# A helical minibinder against a Pseudoclavibacter peroxiredoxin

The starting design is a 70-residue minibinder that lays its second and third helices, and the loop between them, against a peroxiredoxin (alkyl hydroperoxide reductase subunit C) from Pseudoclavibacter. All structures and outcomes here are computed, so they are predictions of binding rather than measurements.

Target sequence: MSEFAPPLESISLVDHRGGMRVVAGPAASARLLVFVPGAFTPVCADEVRELVELVDSARNTGRSSALAPGFEVFVVATDSAATLRAWLHDLGADGVLTGCSDFWPHGRAARAYGAFDEGSGAATRRTFLLRADGSYRLVASAHPGEARVRADHAAALHLLAEGL

Starting design: SIEAKRLAEIKEMKKIAKELLENYLDELEEYDQEYLQYMLYLFDKYEKGGKYSFETLKSKFINHIKAILQ

Binder helix 2 presents Tyr31, Tyr35 and Tyr38 to a surface running from the target's Ser80 to its Phe103, Trp104 and His106. The binder's loop lies along target residues 116 to 121, while helix 3 reaches the target's Phe40 and residues 78 to 83. Each trial makes substitutions in the working design, the best binder so far.

## Helix 2 and the adjoining loop

The first trial changes tyrosine 38 to aspartate and leucine 42 to histidine. Tyr38 rests against the target's Phe103, Trp104 and His106, and Leu42 grazes His106. The variant ranks far worse, with no reliable placement on the target. A short carboxylate may cover this aromatic patch poorly, though the histidine could also be responsible.

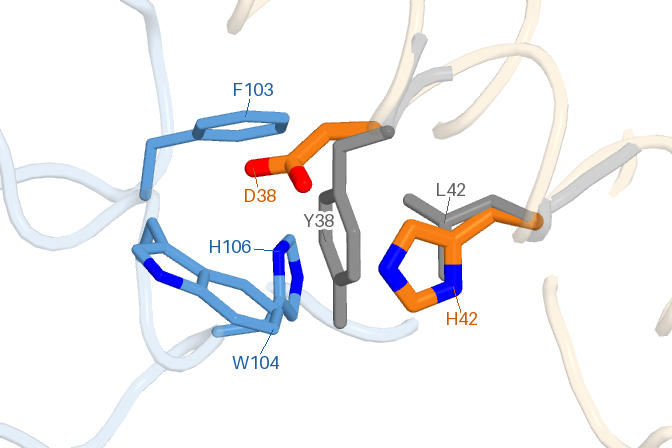
Tyrosine 38 to aspartate and leucine 42 to histidine, overlaid on the earlier pose near Phe103, Trp104 and His106, with old side chains gray, new ones orange and target residues blue. Each close-up shows one of several predicted models, with close polar atoms joined by dashes; the text goes by what most predictions agree on, which may be fewer bonds.

Next come serine 53 to leucine and histidine 64 to glutamine. Ser53 pairs its backbone with the target's Gly119 and Ser120, while His64 hydrogen bonds to the target's Ser80. The predicted loss is large, and the binding mode becomes uncertain. Leucine may crowd the backbone pairing, or glutamine may fit less well than the ring.

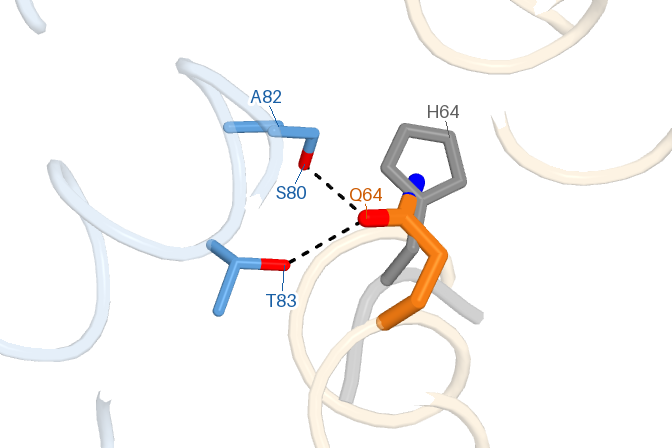
Histidine 64 to glutamine, with the target's Ser80, Ala82 and Thr83.

The third trial combines tyrosine 35 to arginine with serine 53 to aspartate. Tyr35 lies against the target's Ser80 and Phe103, and Ser53 against its Ser120. This is predicted to be very damaging, and no convincing complex emerges. Either new charge could be costly to bury.

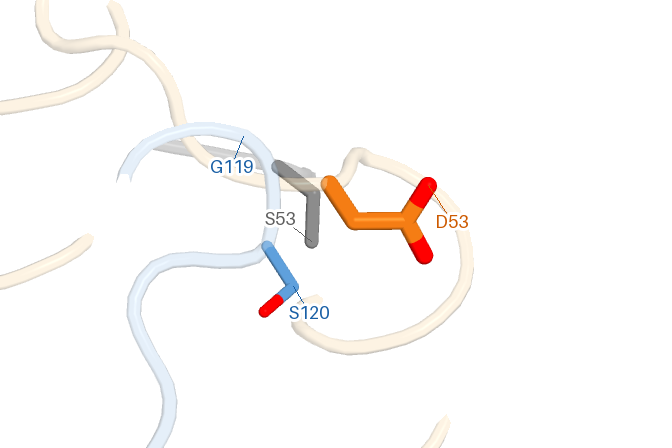
Serine 53 to aspartate, beside the target's Gly119 and Ser120.

Tyrosine 31 to glutamate is tried alone. The tyrosine contacts the target's Ser80 and hydrogen bonds to its Ser101 and Ala81 backbone. Predicted affinity increases greatly, and this becomes the working design. Glu31 gives up those contacts and rests on the target's Val14. Perhaps the bulky ring kept the helix from settling; the new contact alone hardly explains the gain.

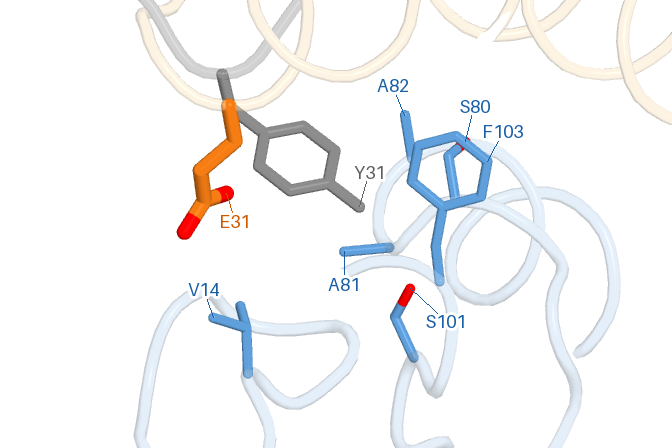
Tyrosine 31 to glutamate, among the target's Val14, Ser80, Ala81 and Ser101.

The fifth trial takes glutamate 31 to methionine and threonine 56 to valine. Glu31 touches the target's Val14, and Thr56, in helix 3, hydrogen bonds to the target's Ser120 backbone. The pair ranks better and is carried forward. Met31 stays on Val14, and Val56 lies against Ser120, as does the binder's Ser53. Both substitutions replace polar groups with hydrophobic ones, which plausibly eases burial, but their contributions cannot be separated.

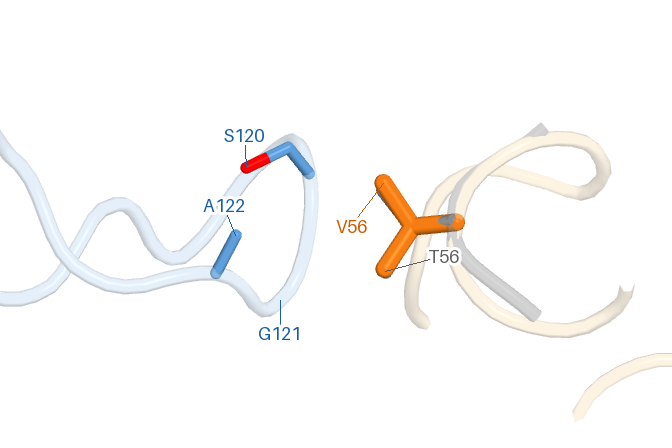
Threonine 56 to valine, with the target's Ser120, Gly121 and Ala122.

## Helix 3 and the aromatic patch

Lysine 51 to leucine comes with isoleucine 68 to glycine. The original residues only brush the target's Glu118 and Ala82, respectively. The pair is predicted to be tolerated, with essentially no change, so the working design stays. Neither new residue holds a contact, and helix 2 gains packing on the target's Phe103 and Trp104 while losing some elsewhere. Both positions appear peripheral in this design.

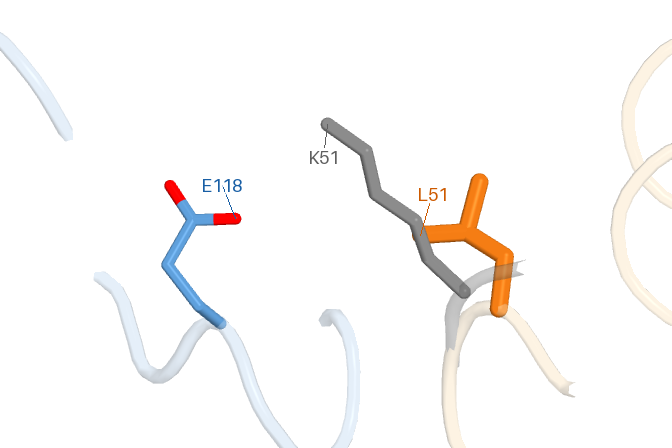
Lysine 51 to leucine, near the target's Glu118.

The seventh trial changes aspartate 32 to proline and lysine 60 to arginine. Asp32 skims the target's Ala82. Lys60 forms a salt bridge with the target's Asp79 and hydrogen bonds to its Thr78 and Pro37 backbone. The result is a large predicted loss, without a dependable pose. Proline may distort helix 2, and arginine, though still positive, may be too broad for the lysine's site.

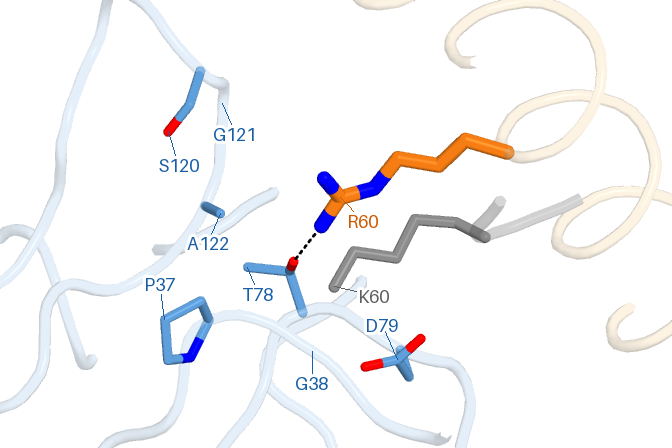
Lysine 60 to arginine, with the target's Pro37, Thr78 and Asp79.

Tyrosine 38 to phenylalanine is then paired with lysine 60 to asparagine. Tyr38 covers the aromatic patch and now hydrogen bonds to the target's His106 backbone, while Lys60 holds the target's Asp79. Predicted affinity decreases sharply, and the model cannot place the binder with confidence. Short, neutral asparagine cannot make the salt bridge, a likely cost, although the missing hydroxyl is not tested separately.

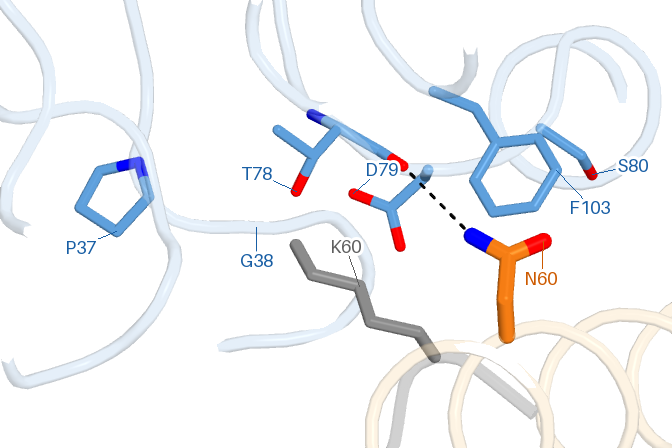
Lysine 60 to asparagine, near the target's Pro37, Thr78 and Asp79.

The ninth trial makes glutamate 19 to aspartate and tyrosine 38 to glutamate. Glu19, in helix 1, has no lasting target contact, whereas Tyr38 spans the target's Phe103, Trp104 and His106. The combination is predicted to be advantageous and becomes the working design.

Asp19 makes no contact either, and Glu38 still lies on Phe103 and Trp104. The binder's Tyr41 now reaches Trp104, its Leu42 meets His106, and its Lys51 forms a salt bridge with the target's Glu118, though its Tyr35 loses some contacts. Removing the ring may let neighbors close in, with glutamate's longer chain retaining packing that aspartate might not. Neither substitution is isolated, but position 38 evidently need not be aromatic or neutral.

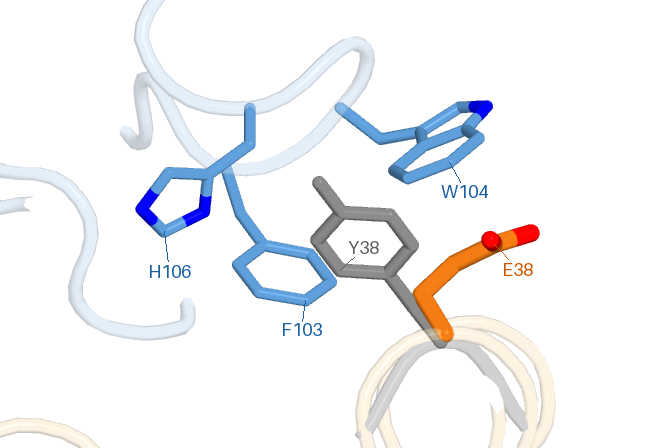
Tyrosine 38 to glutamate, against the target's Phe103, Trp104 and His106.

## The Ser80 and Val14 surface

Histidine 64 to phenylalanine is the tenth trial's only substitution. His64 sits against the target's Ser80 and hydrogen bonds to it. The variant ranks far worse. Phe64 keeps the packing and a backbone hydrogen bond to the target's Thr83, but the bond to Ser80 disappears, and the binder's Met31 leaves the target's Val14. The site seems to need a suitably placed polar atom as well as a ring.

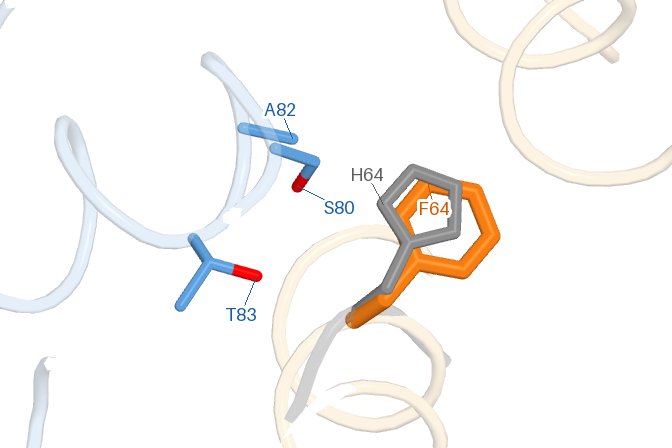
Histidine 64 to phenylalanine, beside the target's Ser80, Ala82 and Thr83.

Next are methionine 31 to asparagine and isoleucine 62 to valine. Met31 rests on the target's Val14, and Ile62 has no persistent target contact. Predicted affinity decreases. Neither replacement holds a contact, and the binder's Lys60 shifts toward the target's His106, losing its bonds to Asp79 and Pro37. Asparagine may be too short to reach Val14 as glutamate and methionine do, though valine could also alter the binder's own packing.

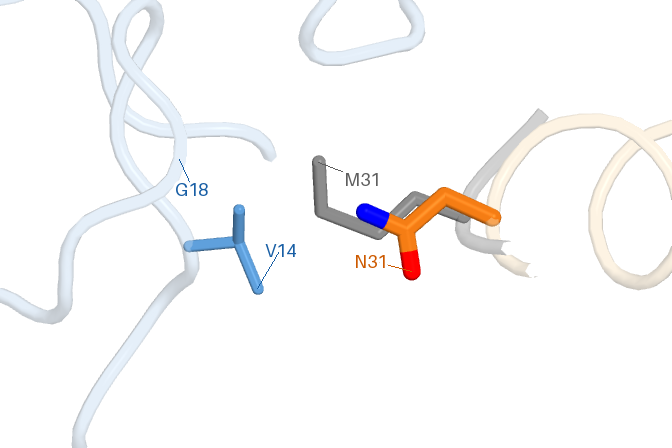
Methionine 31 to asparagine, with the target's Val14 and Gly18.

The twelfth trial combines methionine 31 to asparagine with histidine 64 to phenylalanine, at the residues touching the target's Val14 and Ser80. A large predicted loss follows, and the pose is no longer trustworthy. This fits the cost of Phe64 alone, possibly compounded by the shorter residue 31.

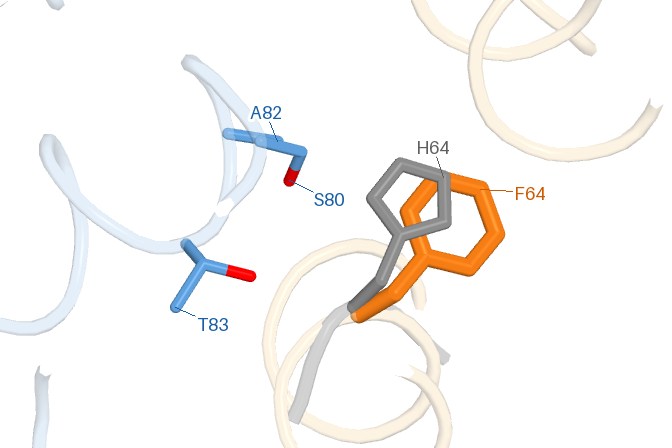
Histidine 64 to phenylalanine, overlaid on the earlier pose by the target's Ser80, Ala82 and Thr83.

## The loop and its flanking helices

Tyrosine 52 to isoleucine is tested by itself. Tyr52 nestles among the target's His106, Phe116, Glu118, Ser120 and Gly121 and hydrogen bonds to its Arg111. The substitution is predicted to be severely damaging, leaving no well-defined complex. Isoleucine lacks both the flat ring and the hydroxyl, so hydrophobicity alone appears insufficient.

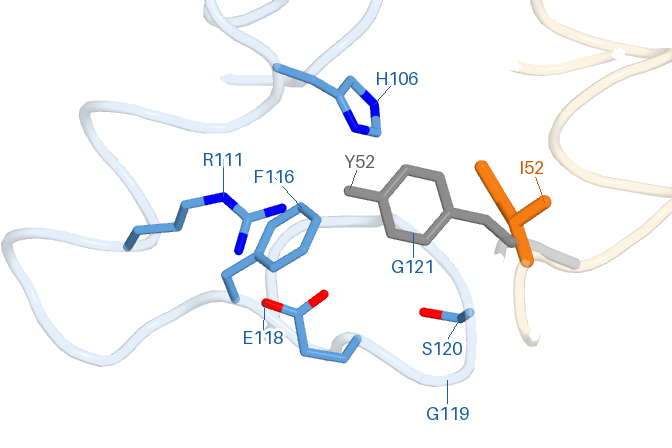
Tyrosine 52 to isoleucine, among the target's His106, Arg111, Phe116 and Ser120.

Lysine 51 to tyrosine then accompanies tyrosine 52 to valine. Lys51 pairs with the target's Glu118, and Tyr52 fills the pocket by the target's Arg111. This ranks far worse, with the binder's placement unresolved. Valine probably underfills the pocket, and a tyrosine next door, which also forfeits the salt bridge, does not compensate.

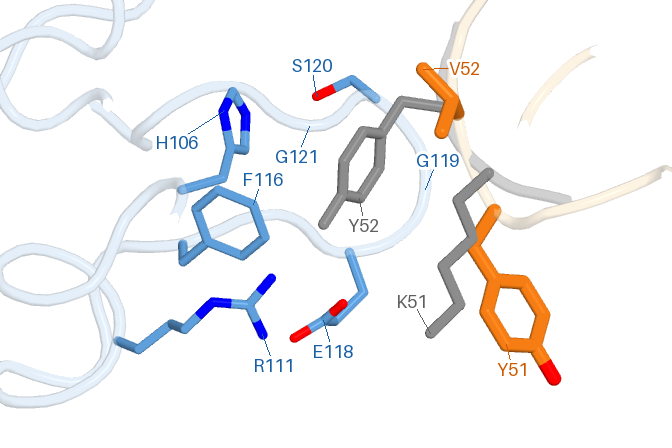
Lysine 51 to tyrosine and tyrosine 52 to valine, overlaid on the earlier pose near the target's Arg111, Phe116 and Glu118.

The fifteenth trial changes aspartate 32 to valine and serine 53 to asparagine. Asp32 lightly touches the target's Ala82, while Ser53 runs along its Gly119 and Ser120. Predicted affinity decreases steeply, and no credible pose remains. Like leucine and aspartate, asparagine may be too large at position 53, but each was tried alongside another substitution.

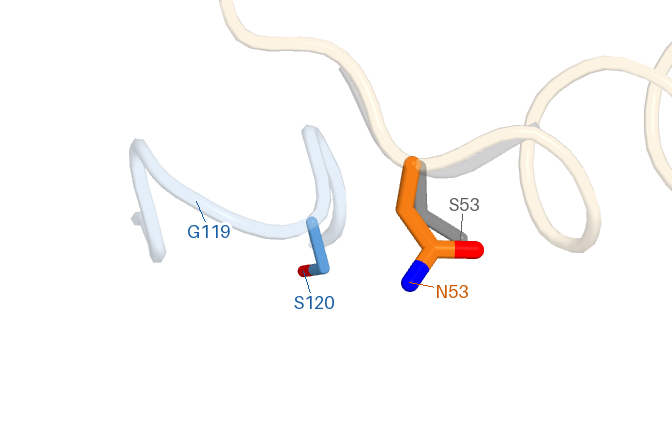
Serine 53 to asparagine, overlaid on the earlier pose at the target's Gly119 and Ser120.

Valine 56 to threonine is combined with alanine 67 to aspartate. Val56 contacts the target's Ser120, and Ala67 its Ala82. The predicted loss is large, and the docking is uncertain. Earlier designs docked with Thr56, so suspicion falls more on pressing a carboxylate against Ala82.

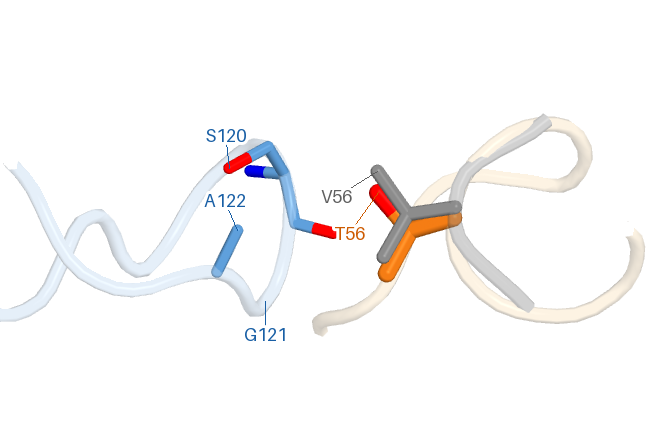
Valine 56 to threonine, overlaid on the earlier pose beside the target's Ser120, Gly121 and Ala122.

The seventeenth trial makes tyrosine 52 to arginine and asparagine 63 to lysine. Tyr52 hydrogen bonds to the target's Arg111, and Asn63 leans on its Phe40. The variant ranks far worse and lacks a reliable binding mode. Arg52 would bring positive charge toward Arg111, and Lys63 may also sit poorly against Phe40.

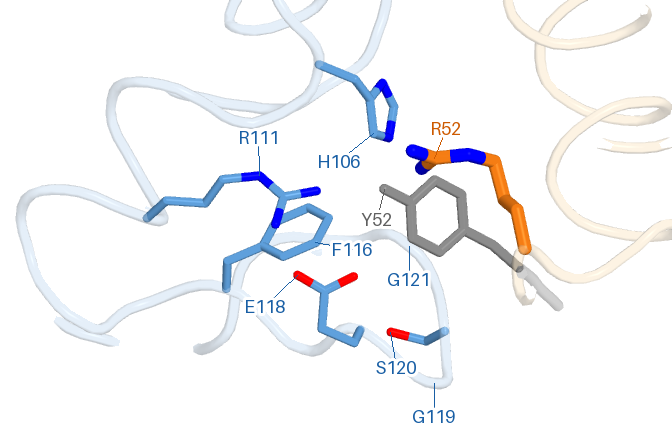
Tyrosine 52 to arginine, with the target's His106, Arg111, Phe116 and Glu118.

## What this target wants

The best design comes from the ninth trial and carries Asp19, Met31, Glu38 and Val56. It ranks far better than the start, with a confidently predicted interface.

Final design: SIEAKRLAEIKEMKKIAKDLLENYLDELEEMDQEYLQEMLYLFDKYEKGGKYSFEVLKSKFINHIKAILQ

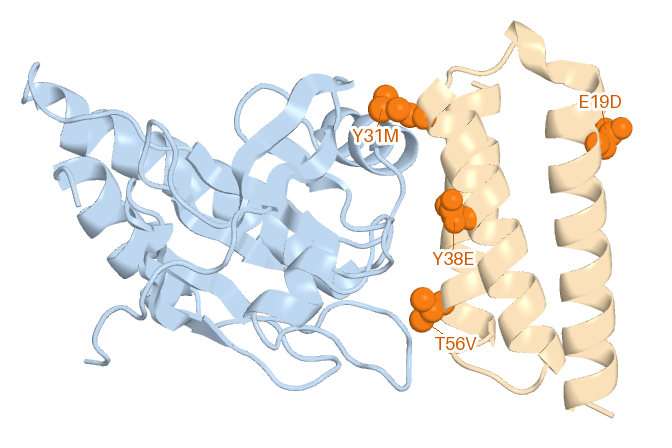
The final complex, with the target pale blue, the binder pale orange and side chains that differ from the start as orange spheres.

The predictions most clearly favor keeping the binder's Tyr52, whose ring and hydroxyl suit the pocket by the target's Arg111, and its His64, a polar ring bonded to the target's Ser80. At binder position 31 they favor a long, flexible side chain reaching the target's Val14 over the original tyrosine.

Paired substitutions give less certain support to the binder's Lys60 against the target's Asp79, a small Ser53 and a hydrophobic Val56 against the target's Ser120, and a small Ala67 against its Ala82. The target's aromatic patch is well served by the binder's Tyr35, Met39, Tyr41 and Leu42, together with Glu38.

The predictions argue against aliphatic residues at binder position 52 and phenylalanine at 64. More tentatively, they disfavor larger side chains at 53, replacing Lys60, proline in helix 2, and new charges at 35, 52, 63 or 67.